# Designing a minibinder for a Sphingomonas DUF6916 protein

The target is a DUF6916 domain-containing protein from an unclassified Sphingomonas.

Target sequence: MLDRMLTYEEFEPHVGTDFTVVHAGDTPIILNLLEATALKKFGGEDSRAPFGLLFQSSYQDVIPQQLFTLQHDAMGKLGIFLVPTAQNATGTQYYATFN

Starting binder: GESEEVSEEELDRVVDRLIEVLGGFILLPYFKEQLKEYIKEQAEEIGLEDAVKQFLYAIYKFKLKGKASEDEIEEMVEEDAEEILEEVEEQ

Every structure and binding outcome here comes from computation, not measurement.

## Helix 3 and its neighbors

Problem: Binder Q54 touches target F42 and P50 and hydrogen-bonds to the backbone of K40 and F42. What does Q54F do?

Solution: The calculation favors it, so this candidate becomes the parent sequence, the base for further substitutions. F54 lies against target L39, F42, P50, T97, F98 and N99. Filling this largely nonpolar pocket probably outweighs the lost hydrogen bonds.

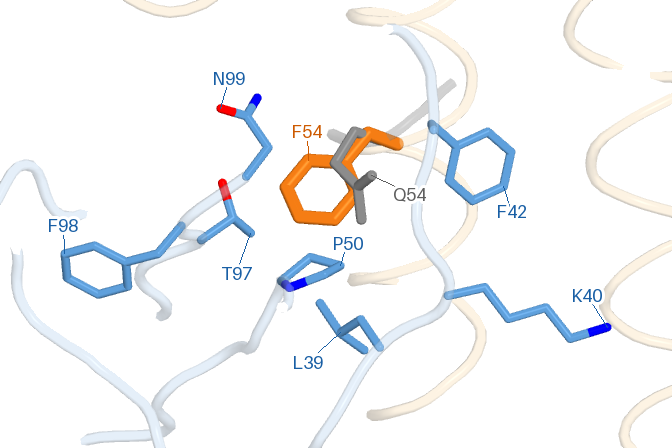
Q54F among target L39, F42, P50 and F98, with the old side chain gray, the new one orange and target residues blue. The close-ups each come from a single predicted structure, whose polar contacts are dashed; the description keeps to bonds found in a majority of the models.

Problem: In helix 2, binder Q34 rests on target Q66. How does Q34W fare?

Solution: It is strongly disfavored by the calculation. No reliable binding arrangement emerges, perhaps because tryptophan is too bulky here.

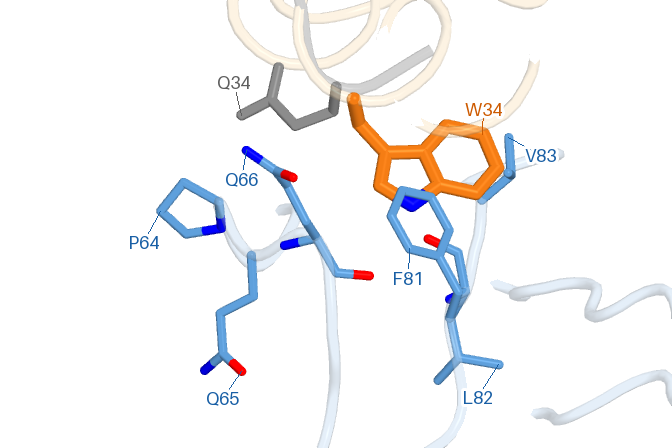
Q34W laid onto the earlier pose, near target Q65, Q66 and F81.

Problem: Binder F62 touches target L54 and Y95, while D71 has no steady target contact. What follows from F62L with D71K?

Solution: The pair is expected to enhance affinity and is carried forward. L62 keeps both contacts and adds target T85, while K71 stays off the interface. Leucine may fit better, though this candidate cannot separate the substitutions.

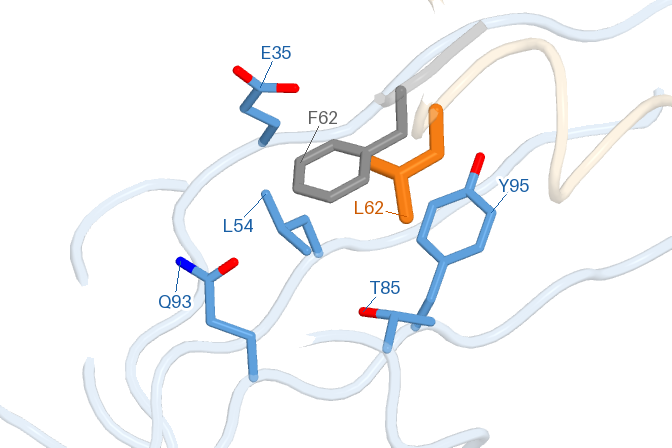
F62L beside target L54, T85 and Y95.

Problem: Binder D50 lies against target F42. What is the effect of D50N?

Solution: Favored by the calculation, it enters the parent sequence. N50 touches the same residue, so the contacts offer no explanation, but a neutral amide may sit more easily than a charge beside an aromatic ring.

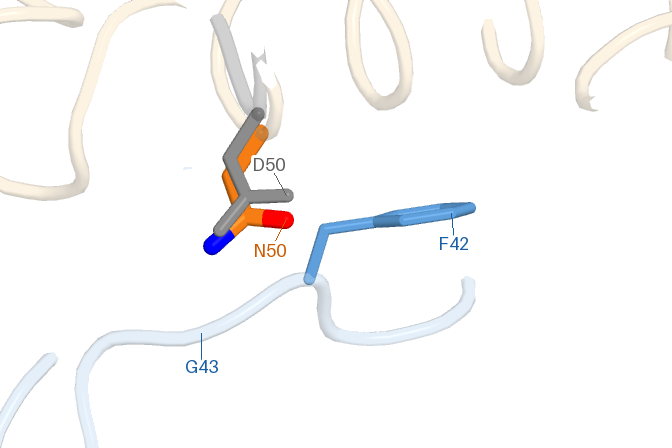
D50N near target F42 and G43.

Problem: Binder F54 occupies the pocket by target F42 and P50, and K63 hydrogen-bonds to the backbone of target T85. What happens with F54M and K63M?

Solution: They are expected to reduce affinity sharply, and the binder finds no convincing placement. Losing either the ring or the hydrogen-bond donor could be responsible.

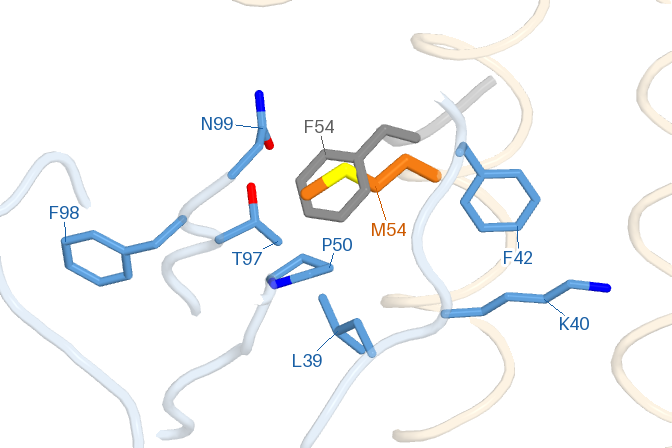
F54M amid target L39, F42, P50 and F98.

## Helix 2 and the preceding loop

Problem: Binder Q34 now both touches target Q66 and hydrogen-bonds to its backbone. How does Q34W do in this setting?

Solution: The calculation strongly disfavors it. W34 moves onto target F81 and V83, the binder shifts, and its L27 loses a backbone hydrogen bond with target P84. The large ring apparently finds room at the loop's expense.

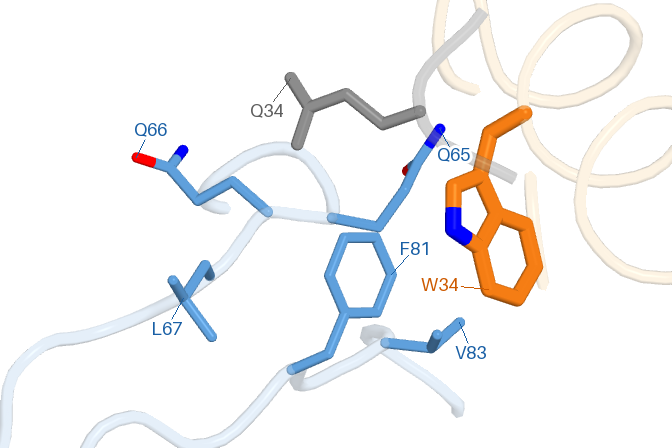
Q34W near target Q66, F81 and V83.

Problem: Binder Q42 hydrogen-bonds to target N99, and E74 in helix 4 forms a salt bridge with target K40. What comes of shortening both, with Q42N and E74D?

Solution: This candidate is expected to enhance affinity and becomes the parent sequence. Both interactions survive, N42 also nestles against target N99, and binder L28 gains contacts with target P64 and Q65. Shorter side chains may allow closer seating, but neither can be credited alone.

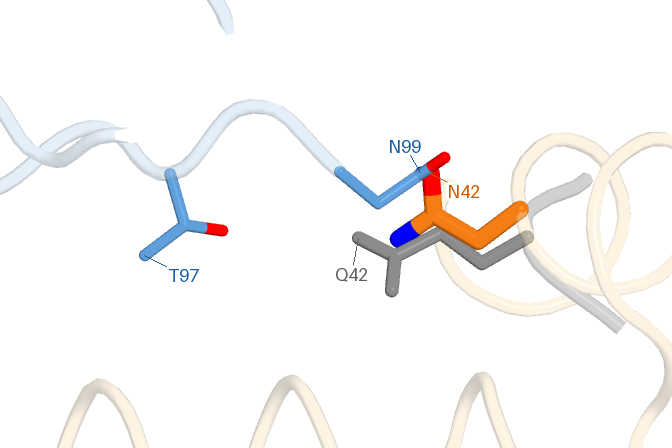
Q42N beside target T97 and N99.

Problem: In the loop, binder L27 touches target V62 and P84 through Q87, and forms a backbone hydrogen bond with P84. What does L27V do?

Solution: A large reduction in affinity is expected. V27 only grazes those residues, and neighboring L28 loses target P64 and Q65. Valine seems too short to anchor the loop.

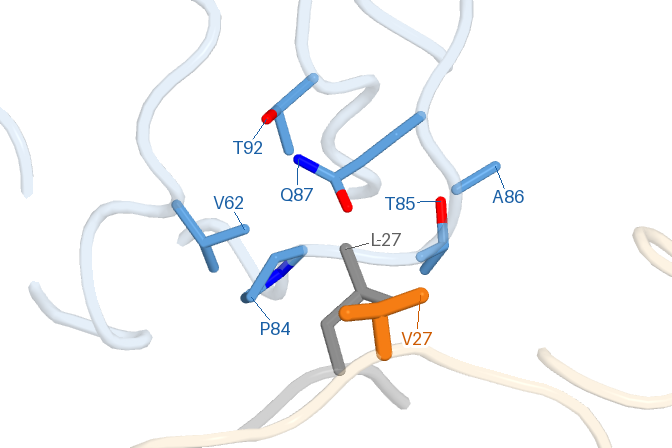
L27V near target V62, P84, T85, A86 and Q87.

## The face of helix 3

Problem: Binder Y57 covers target L39, K40 and F42. How does Y57D compare?

Solution: It is heavily disfavored by the calculation. D57 retains target K40 and F42 but loses L39. A small charged group probably cannot replace the ring's broad packing, even beside a lysine.

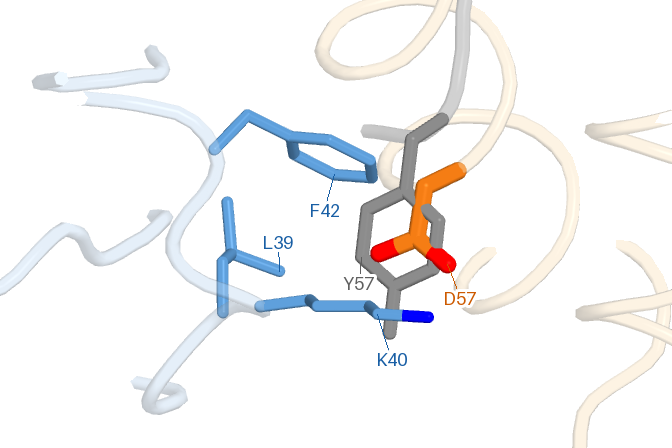
Y57D beside target L39, K40 and F42.

Problem: Binder S3 has no steady target contact, while Q34 touches target Q66 and now hydrogen-bonds to the backbone of L67. What about S3G with Q34W?

Solution: The pair is expected to reduce affinity greatly. G3 makes no steady contact, W34 meets target Q65, F81 and V83, and binder L27 loses its backbone bond to target P84. Given its earlier results alone, tryptophan is the likely cause.

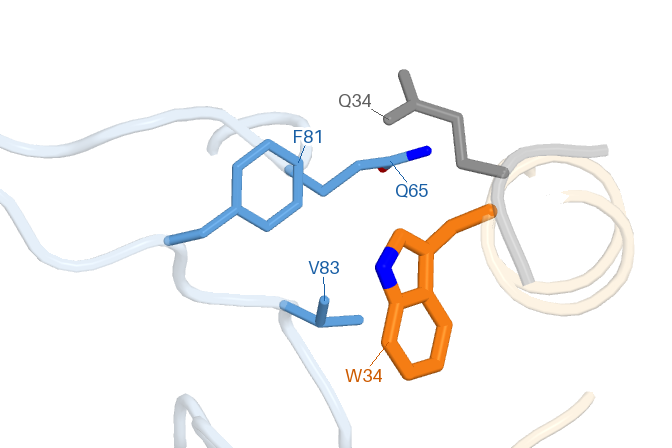
Q34W near target Q65, F81 and V83, with the old binder laid onto the new pose.

Problem: Binder G1 lacks a steady target contact, and A58 sits against target T97. How do G1N and A58T fare?

Solution: The calculation weighs heavily against them. N1 stays off the interface and T58 adds target L39, but binder L28 loses target P64 and Q65. The branched threonine may crowd the interface, although its effect is not isolated.

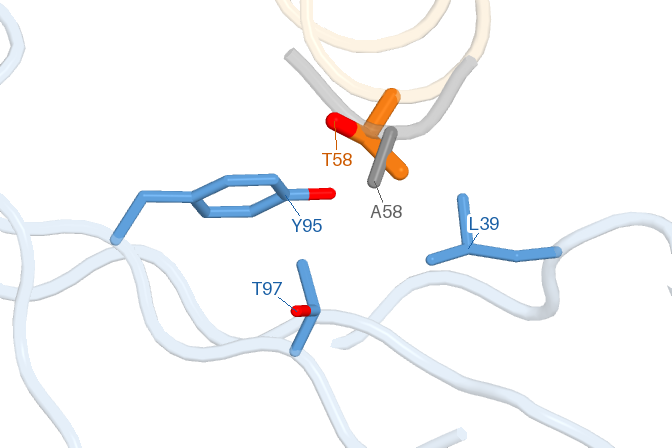
A58T among target L39, Y95 and T97.

Problem: Binder L62 touches target L54, T85 and Y95. What happens when L62F restores the original residue?

Solution: Expected affinity falls steeply. F62 touches the same residues, yet binder L28 and F31 lose their backbone hydrogen bonds to target Q65. The rigid ring may alter how the binder sits, which suggests leucine contributed to the earlier gain with D71K.

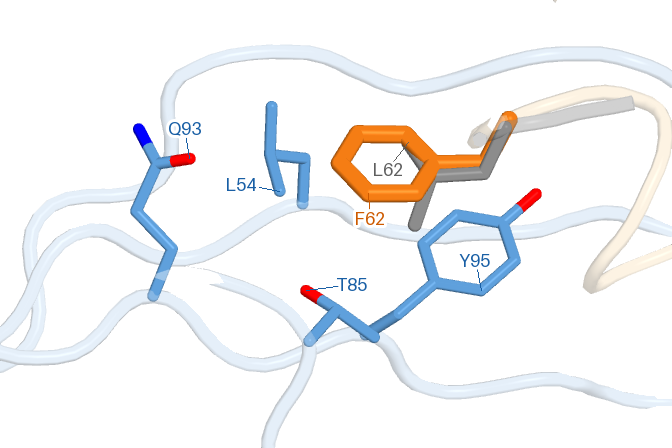
L62F beside target L54, T85 and Y95.

## Across the helices and the N-terminus

Problem: Binder L35 rests on target F81, and N42 touches and hydrogen-bonds to target N99. What do L35R and N42R do together?

Solution: They are strongly disfavored by the calculation. R35 leaves target F81 to hydrogen-bond with Q65, R42 hardly meets target N99, and binder Y38 also loses F81. Long charged side chains may fit poorly at either site or both.

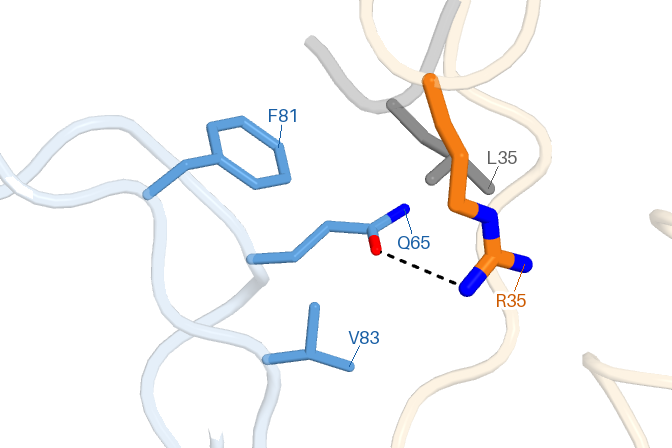
L35R near target Q65, F81 and V83.

Problem: Binder E33 has no steady target contact, whereas Y57 spans target L39, K40 and F42. How does E33T with Y57D compare?

Solution: This candidate is expected to reduce affinity substantially. T33 makes no steady contact, and D57 again loses target L39. The result resembles Y57D alone, pointing to the missing ring.

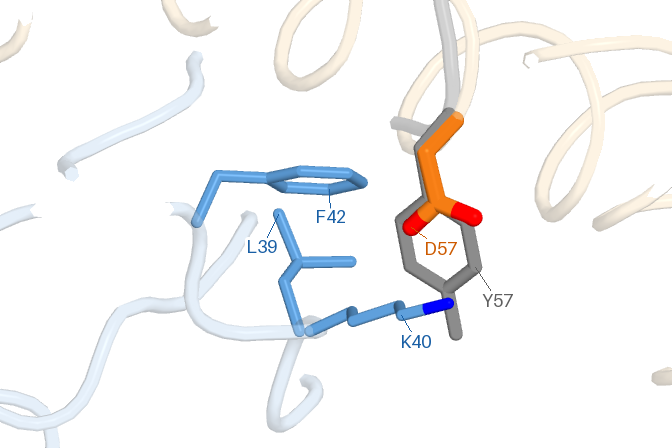
Y57D near target L39, K40 and F42.

Problem: What does L62M do to binder L62's site against target L54, T85 and Y95?

Solution: Predicted affinity is essentially unchanged, and leucine stays in the parent sequence. M62 keeps the same contacts, so flexible methionine seems to adapt where phenylalanine does not.

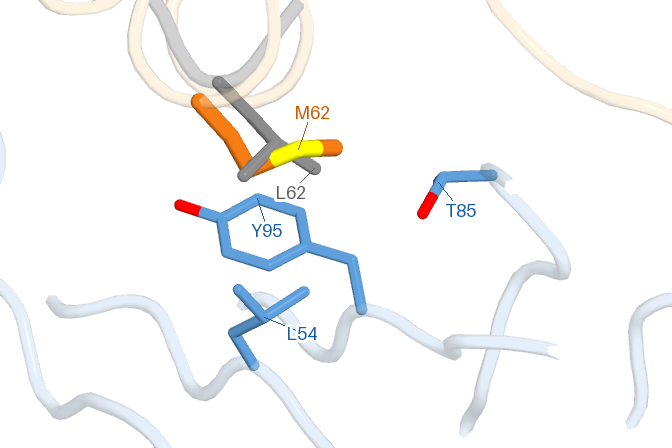
L62M beside target L54, T85 and Y95.

Problem: Neither binder G1 nor E20, in helix 1, steadily touches the target. What follows from G1N with E20K?

Solution: The calculation disfavors the pair. Both residues remain off the interface, though binder L28 loses target V62, P64 and Q65. The contacts do not reveal why.

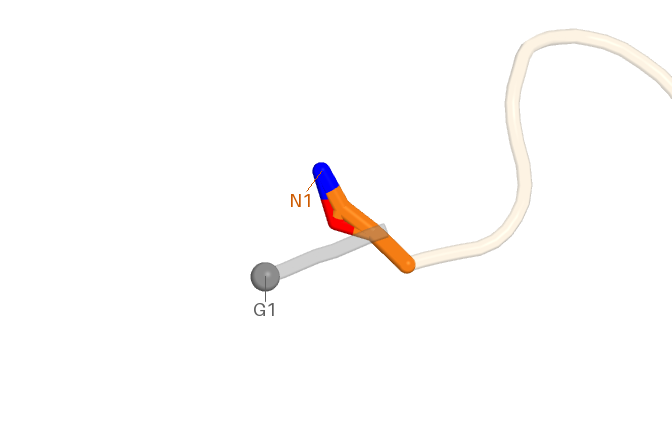
G1N, with the old binder laid onto the new pose and no target residue close enough to draw.

## Around the target's L39–G43 stretch

Problem: In helix 2, binder I46 lies against target G43 and N99. What is the effect of I46T?

Solution: It is expected to reduce affinity. T46 only brushes target F42, G43, G44 and N99, and binder L28 loses contacts too. Smaller, more polar threonine probably leaves this edge underfilled.

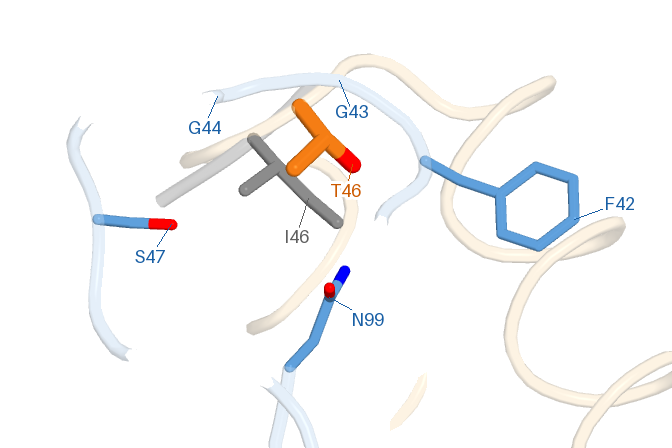
I46T near target F42, G43, G44 and N99.

Problem: Binder Y30 has no steady target contact, and K61 just skims target L39. How do Y30G and K61V fare?

Solution: They are disfavored by the calculation, by a wide margin. V61 settles against target L39 and G30 stays off the interface, but binder L27 loses its backbone bond to target P84. Glycine may loosen the loop, though valine could also be responsible.

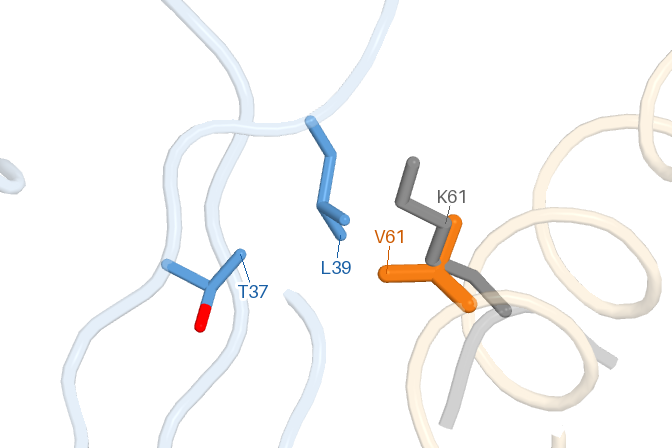
K61V near target T37 and L39.

Problem: Binder F54 fills the pocket by target F42 and P50, while L62 touches target L54, T85 and Y95. What comes of F54E with L62H?

Solution: The pair is expected to reduce affinity markedly. E54 hydrogen-bonds to target N99 but loses L39, P50, T97 and F98. H62 keeps its neighbors and hydrogen-bonds to target T85. The new bonds probably cannot repay lost nonpolar packing, though each substitution's share is unknown.

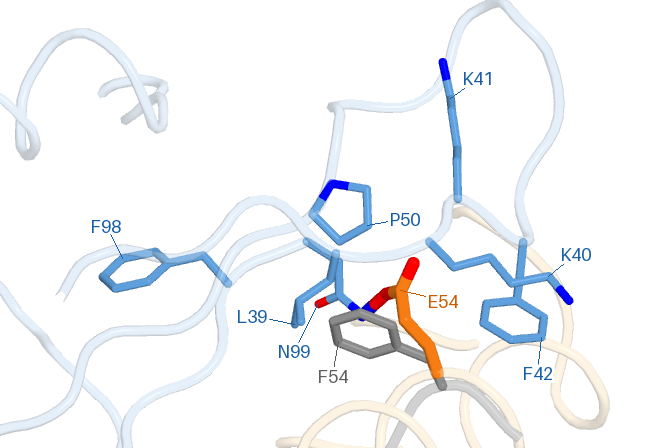
F54E near target L39, F42, P50 and N99.

## The whole interface

The best design carries Q42N, D50N, Q54F, F62L, D71K and E74D. It is strongly favored over the starting binder by the calculation, and its interface is predicted with confidence.

Final binder: GESEEVSEEELDRVVDRLIEVLGGFILLPYFKEQLKEYIKENAEEIGLENAVKFFLYAIYKLKLKGKASEKEIDEMVEEDAEEILEEVEEQ

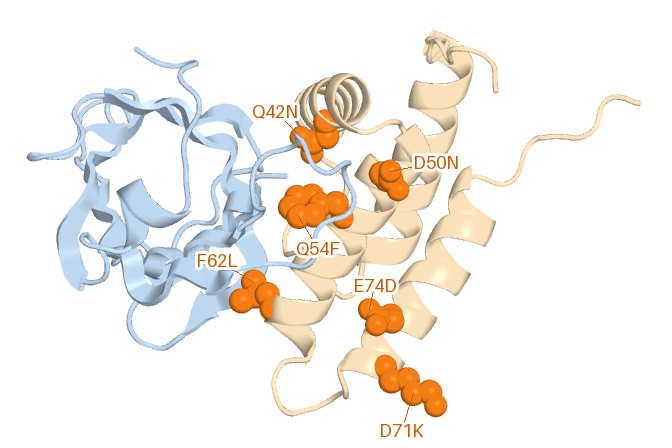
The final complex, with the target pale blue, the binder pale orange and side chains that differ from the start as orange spheres.

On helix 3, the predictions favor aromatic rings at binder positions 54 and 57, against the target's patch around L39 and F42. They favor leucine or methionine at 62, beside target L54 and Y95, and neutral asparagine at 50. Alanine at 58 appears suitable, on weaker evidence.

In the loop, they favor leucine at binder position 27 and intact backbone hydrogen bonds to target P84 and Q65, which many disfavored candidates disturb. On helix 2, they favor glutamine at 34 and isoleucine at 46. The best design also sets L35 and Y38 on target F81, with short polar N42 and D74 meeting target N99 and K40.

The predictions argue against tryptophan at binder position 34, phenylalanine at 62, valine at 27, threonine at 46, and replacing the rings at 54 or 57 with acidic side chains.